# Antibody replacements against a Halobacteriales histidine kinase

A tryptophan on a strand was the most distinctive residue of this site, which also spanned helices and loops rich in charged side chains. The target was a histidine kinase from Halobacteriales, possibly just one domain, and the binder was an antibody Fv. All structures and binding effects here were predicted by a model, and none is an experimental finding.

Target: MSGDEAADATDELARLRATSDWLERALAASDTYAWNWDLETDTVERHPSFEELFGLDAEELEPLFENFFDRVRPEDREAVEAAFEAAAEEGSTYEVQYAIRTGDGSWGWLDGRGEVVTDEDGEPTRVLGTTRRIPGPENA

Starting Fv: VH: EVQLQQSGPELVKPGASVKISCKASGYRVSNFNINWMKQSPEKSLEWIGEINFGKGKTTDNQKFKAKATLTVDKSSSTAYMQLKSLTSEDSAVYYCARGYLVYWGQGTSVTVSS VL: DIVLTQSPASLAVSLGQRATISCRASESLSDDDDDKLQWYQQKPGQPPKVLIYAAKLLESGVPARFSGSGSGTDFSLNIHPVEEDDIAMYFCQQRVGKPFTFGGGTKLEIK

Predicted complex (target, then binder):
């Protein structure tokens, strides 16, 4: 790699890192994390850390949904699962509000929103979205 | 609706193998593990292991590692458990269940007799 | 392996009275202030049905006469008032460590 190409790559990387940093800080300021669900690999990338918002170890959420659903309020599980299934299978907009039990045993109320990304054949390939901590229904 | 449909009863001889199926429907199978349980005639329950549909990763109870092999076929949404070298002690009802164990299959009775 | 010891093995209770089933763990079931203990009901010829998760929380559709209590290593399932439909086997199960393990079961009968 030439010196000009190395310097250009270094500048681009620094710019990307700075942009990522302020985006994560802006999300955190709103009690929000962004997520990217790759439907082909069934992996989820989250920013900022899910643990910071909910007091949970990331490993407690493996496999992707099993330990997550264990913490979802039972009354909400069907709606949350249906929202994920509709997004993944039908390409429907992901939109659901629910309660999750946090690391201290209390309920945290969440608003999940996502858009489906499709390939050229119209098949869902990923879901991109946010989950924001909200006041509970009685407090809103 | 989430459903786990297991294969039918098996009557087998000692030393044989059996392969029990668990067909999942009503949900995206790759998001959840399938767990397998043994219930002996005395009604005790034992966890055999789990398998992730999406990645095929297993976690086995060491007690059953030589006895049971867990596999999945993602294209048919079916999990399998093969039991080998059967003895009368393997006579039991076997269950599959999804991840947090709210959704259970109906059970598969295995009877080992000479 | 985490050993779960249920008591009693068998329990006969009059209709309308309280049934109490104990589950004791050989080590703490607490993980991040969450007690990973579940209670199941199993009727003859049926798979187990979850009643209680996280030691104390009712699963959807389970009547409020079922309740769970305890933490750490000592847990209880209470049924009050006992109804005829409650004749079943009851199991505790831990999900804090693998292998997941079950209690030996408690048979509830109406006297």
């Amino acid at each position: 790699m030439s010196g000009d190409e190395a310097a250009d790559a270094t500048d681009e990387l620094a710019r990307l890192r700075a942009t990522s940093d302020w985006l994560e800080r802006a999300l955190a300021a709103s009690d929000t994390y962004a997520w990217n669900w790759d439907l082909e690999t069934d992996t989820v990338e989250r920013h900022p850390s899910f643990e910071e918002l909910f007091g949970l170890d990331a490993e407690e959420l493996e496999p992707l949904f099993e330990n997550f659903f264990d913490r979802v309020r039972p009354e909400d599980r069907e709606a949350v699962e249906a929202a994920f299934e509709a997004a993944a299978e039908e390409g429907s907009t992901y939109e659901v509000q629910y309660a999750i039990r946090t690391g201290d045993g209390s309920w945290g109320w969440l608003d999940g929103r996502g858009e489906v990304v499709t390939d050229e054949d119209g098949e869902p390939t990923r879901v991109l979205g946010t989950t924001r901590r909200i006041p509970g229904p009685e407090n809103a | 609706e989430v459903q786990l449909q297991q294969s039918g009863p098996e009557l087998v001889k000692p030393g044989a193998s059996v392969k029990i199926s668990c067909k999942a429907s009503g949900y995206r199978v790759s998001n959840f593990n399938i767990n397998w349980m043994k219930q002996s005639p005395e009604k005790s329950l034992e966890w055999i292991g789990e398998i992730n549909f999406g990645k095929g990763k297993t976690t086995d109870n060491q007690k059953f590692k030589a006895k049971a092999t867990l596999t999945v076929d993602k294209s048919s949404s079916t999990a399998y458990m093969q039991l080998k070298s059967l003895t009368s002690e393997d006579s039991a009802v076997y269950y599959c269940a999804r991840g947090y164990l709210v959704y259970w299959g109906q059970g598969t009775s295995v009877t080992v007799s000479s | 392996d985490i050993v779960l010891t249920q008591s009693p093995a068998s329990l006969a209770v009059s209709l309308g009275q309280r049934a109490t089933i104990s589950c004791r763990a050989s080590e703490s079931l607490s993980d991040d202030d969450d007690d990973k203990l579940q209670w199941y009901q199993q009727k003859p010829g049926q798979p187990p049905k979850v009643l209680i998760y996280a030691a104390k929380l009712l699963e959807s559709g389970v009547p409020a006469r079922f309740s769970g209590s305890g933490s750490g290593t000592d847990f209880s399932l209470n049924i009050h008032p006992v109804e005829e439909d409650d004749i079943a086997m009851y199991f505790c199960q831990q999900r804090v460590g693998k292998p997941f393990t079950f209690g030996g079961g408690t048979k509830l009968e109406i006297k």

H: and L: mark the antibody's heavy and light chains, each numbered sequentially, and target residues have no prefix. Each design was built on and compared with the reference, the best design up to that point.

## The first loops and the light-chain rim

Design 1 made the replacement L:Asp32Lys, at an aspartate lying near the similarly charged Glu60. It ranked about level with the reference and was not kept. The lysine formed a salt bridge with Glu60, and H:Tyr100 picked up Arg77. Perhaps water weakened this charge pair too much for it to matter.

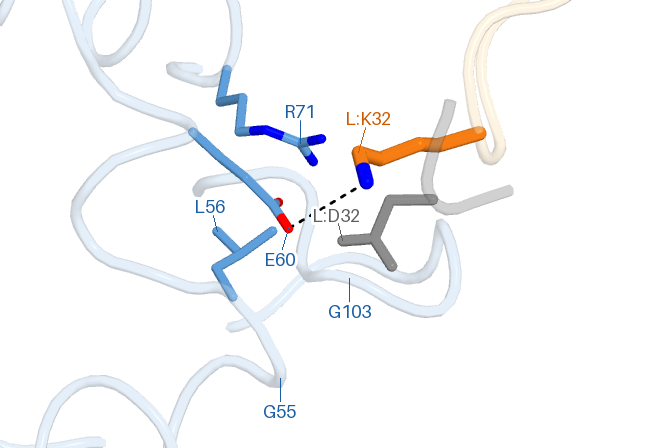
L:Asp32Lys near Leu56, Glu60 and Arg71, with the old side chain gray, the new one orange and target residues blue. In every panel, a dashed line is a polar contact in that particular model; the description keeps to bonds found in a majority of the models.

Design 2 combined H:Phe32Lys and H:Glu50Lys. The phenylalanine in CDR-H1 had rested against Phe65, Glu66, Phe69 and Glu81, while the CDR-H2 glutamate had no lasting contact. The result was a large predicted loss, and the complex could not be modelled reliably. Trading aromatic packing for a charge was a plausible cause, though either replacement could have been responsible.

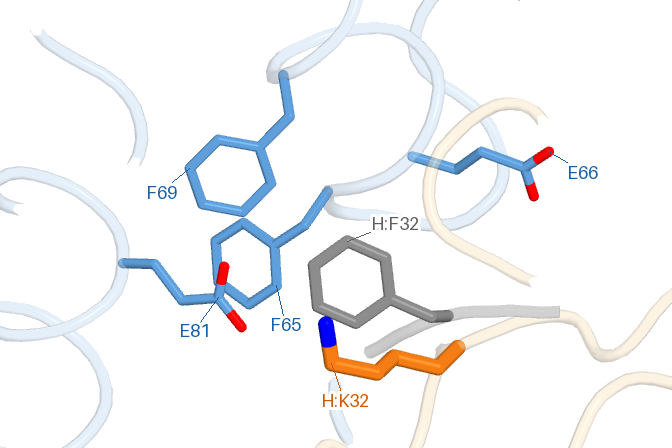
H:Phe32Lys laid onto the earlier pose, with Phe65, Glu66, Phe69 and Glu81.

Design 3 tried L:Ser60Gly in CDR-L2, where the serine had leaned on Pro74. This was predicted to be tolerated, without benefit, and the reference stayed. Glycine only grazed the proline, suggesting that the contact had been worth little.

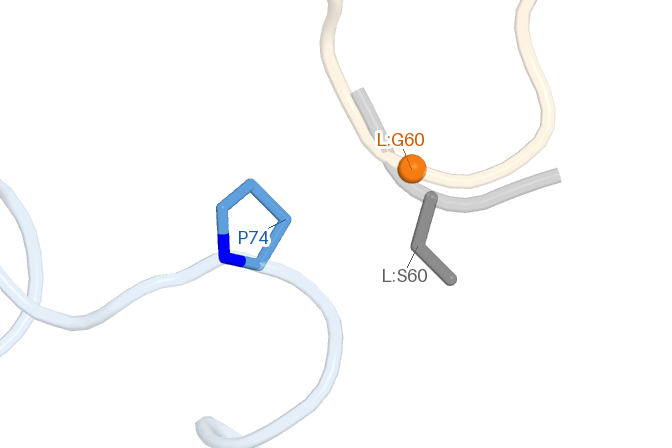
L:Ser60Gly beside Pro74.

Design 4 introduced L:Asp31Leu at a CDR-L1 position with no regular partner. The ranking hardly moved, so it was left behind. Leucine just brushed Arg71 and presumably found little nonpolar surface to cover.

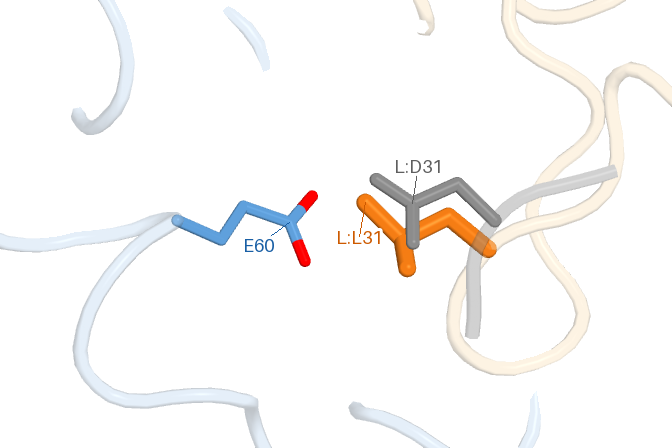
L:Asp31Leu with Glu60.

## CDR-H1 and CDR-L1 around Trp37 and Arg71

Design 5 brought together H:Arg28Thr, H:Asn31Phe and L:Asp33Gly. The arginine had lain against Trp37 and Ala88, hydrogen-bonded to the Leu39 backbone and formed salt bridges with Asp42 and Glu89. The asparagine had touched Phe65, and the aspartate had skimmed Gly103 and Asp104.

This design was expected to be a stronger binder and became the reference. H:Phe31 packed against Leu39, Phe65 and Phe84, while H:Thr28 touched Pro124 and bonded to Glu85 through its own backbone. L:Gly33 stayed at the fringe, the L:Asp32 backbone bonded to Arg71, and H:Ser30 lost its bond to Asp42. Covering hydrophobic surface may have outweighed the lost salt bridges, but the replacements shared the credit.

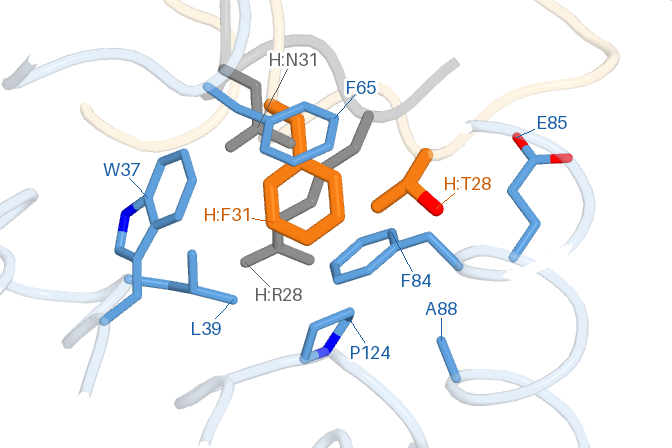
H:Asn31Phe and H:Arg28Thr with Trp37, Leu39, Phe65, Phe84 and Glu85.

Design 6 carried H:Phe32Arg, L:Gly33Ile and L:Leu57Ile. The phenylalanine had contacted Phe65, Phe69 and Glu81, the glycine had grazed Gly103, and the leucine had rested on Arg101. It ranked far lower, with no trustworthy binding arrangement. A charge among the aromatic rings or crowding in CDR-L1 could have been at fault.

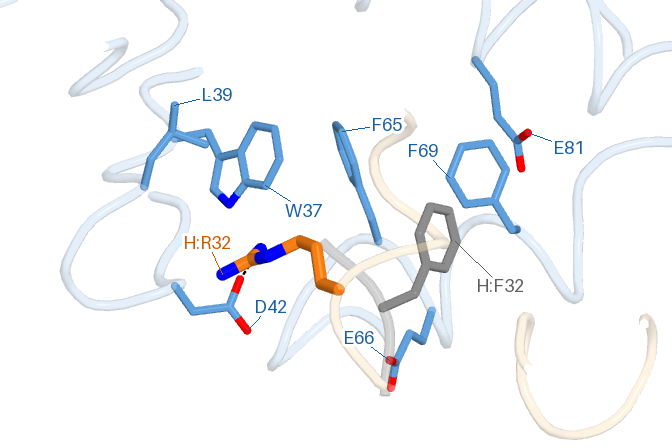
H:Phe32Arg with Phe65, Glu66, Phe69 and Glu81.

Design 7 joined H:Phe31Leu, H:Tyr100Asn and L:Asp34Leu. The phenylalanine had met Leu39, Phe65 and Phe84, and the CDR-H3 tyrosine had covered Glu66 and Asp70. The aspartate had paired with Arg71 and Arg101, close to the like charge of Asp70.

The set was predicted to be neutral and was not adopted. H:Leu31 packed on Trp37 and Phe65, H:Asn100 found no consistent partner, and L:Leu34 lay against Asp70, Arg71 and Arg101. New packing and relief of repulsion may have offset the losses.

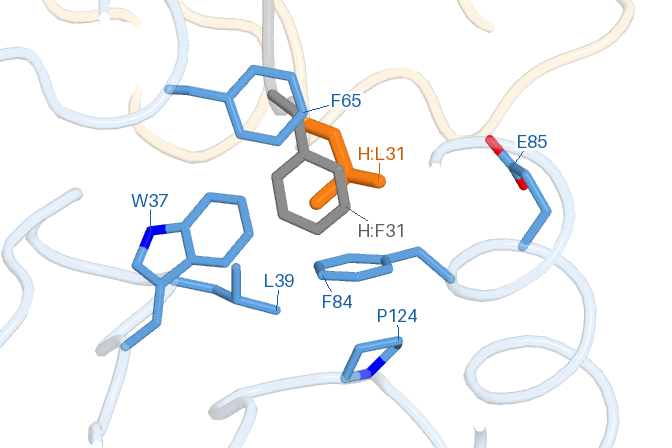
H:Phe31Leu among Trp37, Leu39, Phe65 and Phe84.

Design 8 made H:Phe31Tyr alone, at the ring that touched Leu39, Phe65 and Phe84. The prediction was for a weaker binder. Tyrosine contacted Trp37 and Phe65 but no longer Leu39 or Phe84. Its hydroxyl probably suited this greasy pocket less well than the purely hydrocarbon side chains of phenylalanine and leucine.

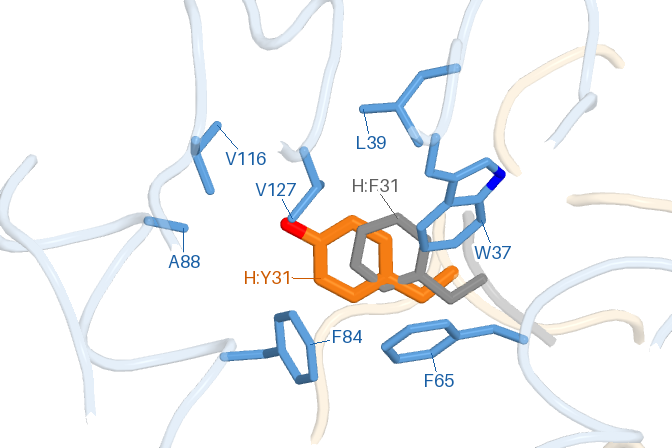
H:Phe31Tyr with Trp37, Leu39, Phe65, Phe84 and Val127.

Design 9 tested L:Asp32Glu, where the aspartate's backbone had bonded to Arg71. No real change was predicted, and aspartate stayed. Glutamate kept that bond and reached Asp57 and Glu60, so any extra packing may have been cancelled by repulsion.

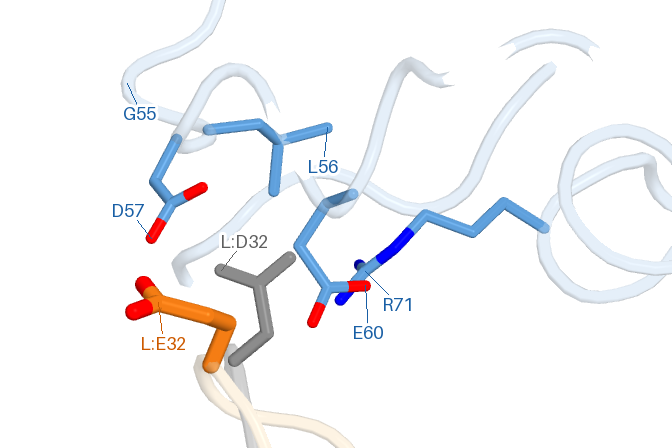
L:Asp32Glu near Asp57, Glu60 and Arg71.

Design 10 placed L:Gly33Tyr at the glycine that had only skimmed Gly103. It was predicted to be damaging. The ring packed on Leu56 and Arg71, but the neighboring L:Asp32 lost its backbone bond to Arg71. Glycine may have allowed a loop shape that a bulky residue disturbed.

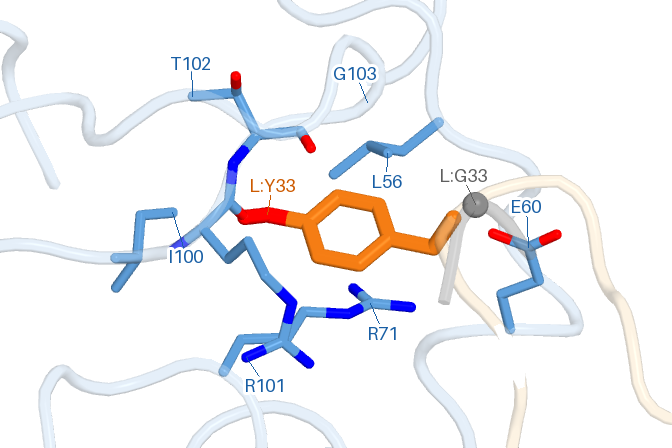
L:Gly33Tyr with Leu56, Arg71, Arg101 and Gly103.

## The CDR3 loops and the acidic patch

Design 11 paired H:Gly99Ser with H:Tyr100Arg. The glycine had scarcely reached Glu66, and the tyrosine had lain across Glu66 and Asp70. A predicted gain made this the new reference.

H:Arg100 formed a salt bridge with Asp70 and packed on Glu66, Phe69 and Arg77, despite sharing the last one's charge. H:Ser99 only brushed Phe65 and Glu66. L:Arg95 gained a salt bridge with Glu66 and L:Tyr53 a hydrogen bond to Arg77, while H:Phe32 lost Phe69. Better charge matching was the likely reason, although the serine's share was unknown.

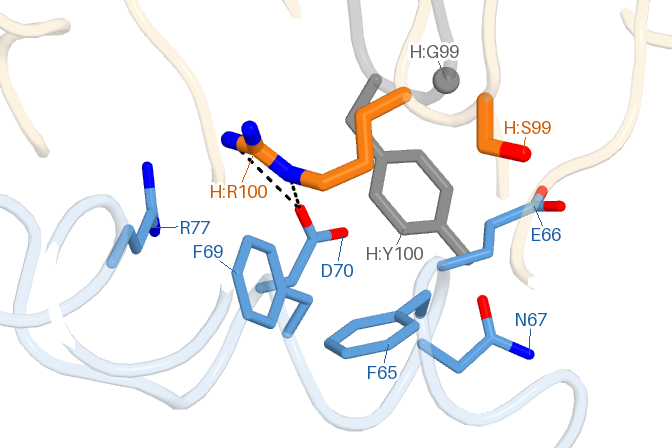
H:Tyr100Arg and H:Gly99Ser with Glu66, Phe69, Asp70 and Arg77.

Design 12 comprised H:Arg98Asn, L:Gly33His and L:Arg95Asn. H:Arg98 had formed a salt bridge with Glu81, L:Arg95 had done so with Glu66 and Asp70, and the glycine had grazed Arg71 and Gly103. It was expected to be a much weaker binder, and its placement was uncertain. Removing positive charges that faced acidic residues probably hurt, and histidine may also have strained CDR-L1.

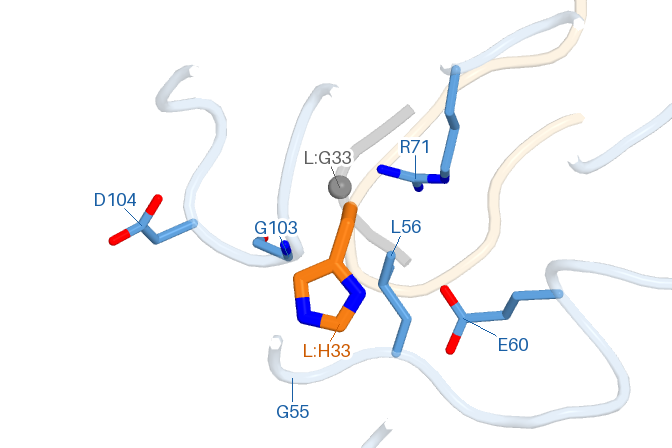
L:Gly33His near Leu56, Arg71, Gly103 and Asp104.

## The flanking loops and the Arg77 and Glu81 helix

Design 13 grouped H:Ser30Gly, H:Phe32His and L:Asp32Ile. The serine had lightly touched Leu39, Glu123 and Pro124, and the phenylalanine had packed on Phe65 and Glu81. The aspartate had contacted Leu56, bonded to the Asp57 backbone and used its own backbone to hold Arg71.

The design ranked lower. H:Gly30 had no partner, H:His32 kept the phenylalanine's neighbors, and L:Ile32 touched only Glu60. A looser CDR-L1 or the more polar ring could have explained the drop, which a new salt bridge between H:Lys74 and Glu123 did not prevent.

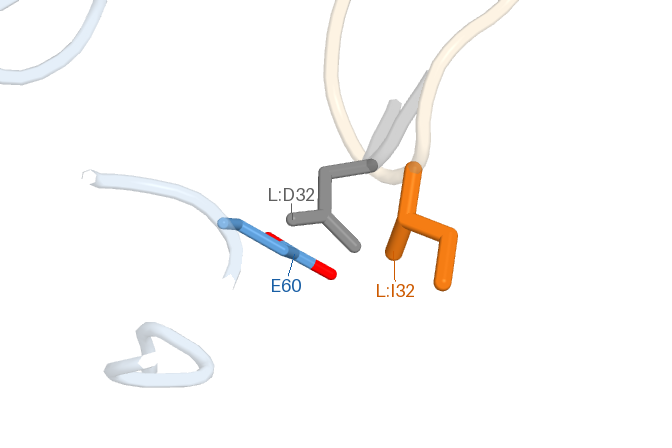
L:Asp32Ile near Glu60, with the old binder laid onto the new pose.

Design 14 made L:Leu57Met in CDR-L2, where leucine had rested on Arg101. This was predicted to be advantageous and was carried into the reference. Methionine hardly touched Arg101, so its own contacts did not explain the gain. A small resettling may have helped, since distant H:Thr28 gained a hydrogen bond to Glu85 and packing on Ala88.

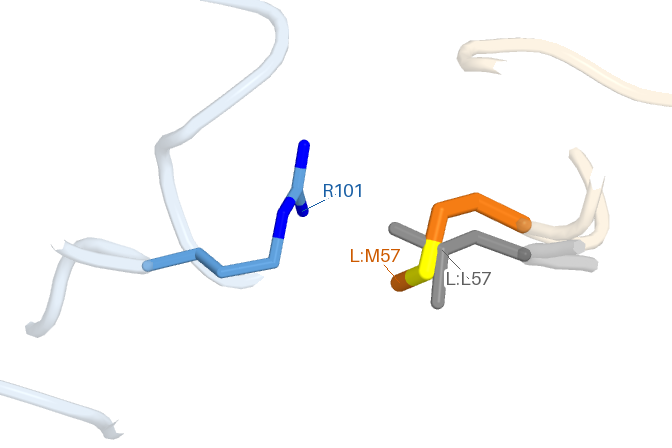
L:Leu57Met beside Arg101.

Design 15 applied L:Glu59Ile to the CDR-L2 glutamate that had formed a salt bridge with Arg77. A large predicted loss followed, and no dependable complex emerged. Isoleucine could not balance the arginine's charge, which may have mattered all the more with H:Arg100 nearby.

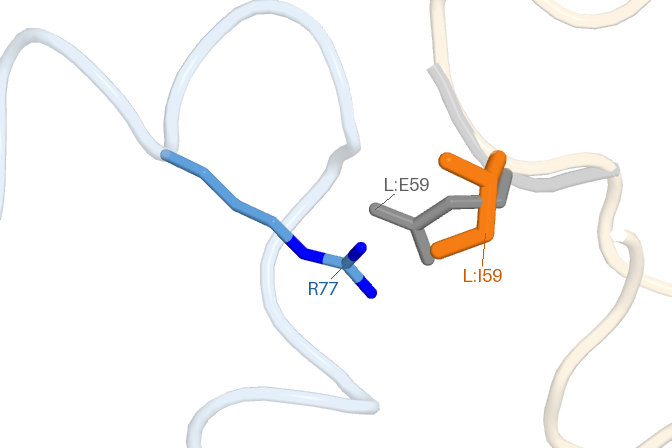
L:Glu59Ile laid onto the earlier pose, with Arg77.

Design 16 coupled H:Arg98Asn with L:Asp32Asn. The arginine had paired with Glu81. The aspartate had contacted Leu56, Asp57 and Arg71, near the negative charges of Asp57 and Glu60.

It ranked far lower, and the antibody shifted on the target. H:Asn98 had no stable contact, and H:Phe31 lost Phe65. L:Asn32 kept the backbone bond to Arg71, touched Glu60 and bonded to Glu62. Since L:Asp32 had tolerated lysine and glutamate, the missing Glu81 salt bridge was the likelier cause.

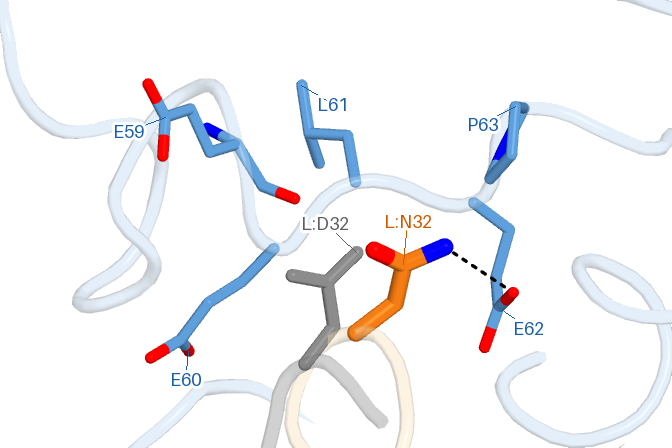
L:Asp32Asn near Glu60 and Glu62, with the old binder laid onto the new pose.

## The whole interface

Design 14 was the best overall and ranked far higher than the start, with a confidently predicted interface. It carried H:Arg28Thr, H:Asn31Phe, H:Gly99Ser, H:Tyr100Arg, L:Asp33Gly and L:Leu57Met.

Final Fv: VH: EVQLQQSGPELVKPGASVKISCKASGYTVSFFNINWMKQSPEKSLEWIGEINFGKGKTTDNQKFKAKATLTVDKSSSTAYMQLKSLTSEDSAVYYCARSRLVYWGQGTSVTVSS VL: DIVLTQSPASLAVSLGQRATISCRASESLSDDGDDKLQWYQQKPGQPPKVLIYAAKMLESGVPARFSGSGSGTDFSLNIHPVEEDDIAMYFCQQRVGKPFTFGGGTKLEIK

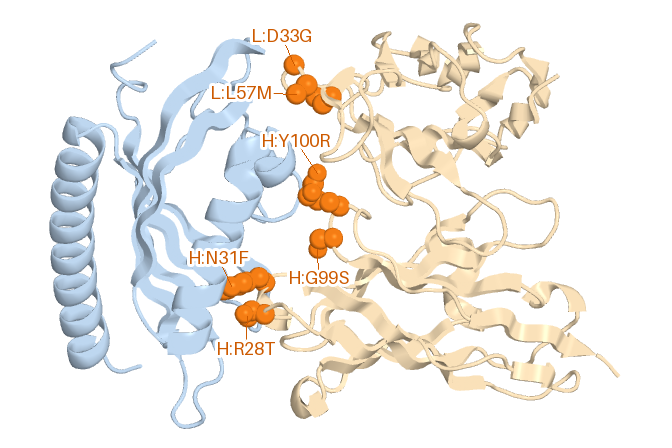
The final complex, with the target pale blue, the binder pale orange and side chains that differ from the start as orange spheres.

The predictions favored a hydrophobic anchor beside a band of matched charges. H:Phe31 filled the pocket of Trp37, Leu39, Phe65, Phe84, Ala88 and Val127, with H:Phe32 alongside on Phe65. The acidic Glu66, Asp70 and Glu81 were met by H:Arg98, H:Arg100 and L:Arg95, while Arg77 called for the negative L:Glu59. At the edges, the preferred design had a small polar H:Thr28, a flexible L:Gly33 and L:Met57, whereas single replacements at L:Asp31, L:Asp32 and L:Ser60 made little difference.

The predictions argued against a hydroxyl on the H:Phe31 ring, bulk at L:Gly33 and a hydrophobic replacement for L:Glu59. On evidence from combined replacements only, they also discouraged polar or charged substitutes for H:Phe32 and removal of the arginines facing the acidic patch, especially H:Arg98.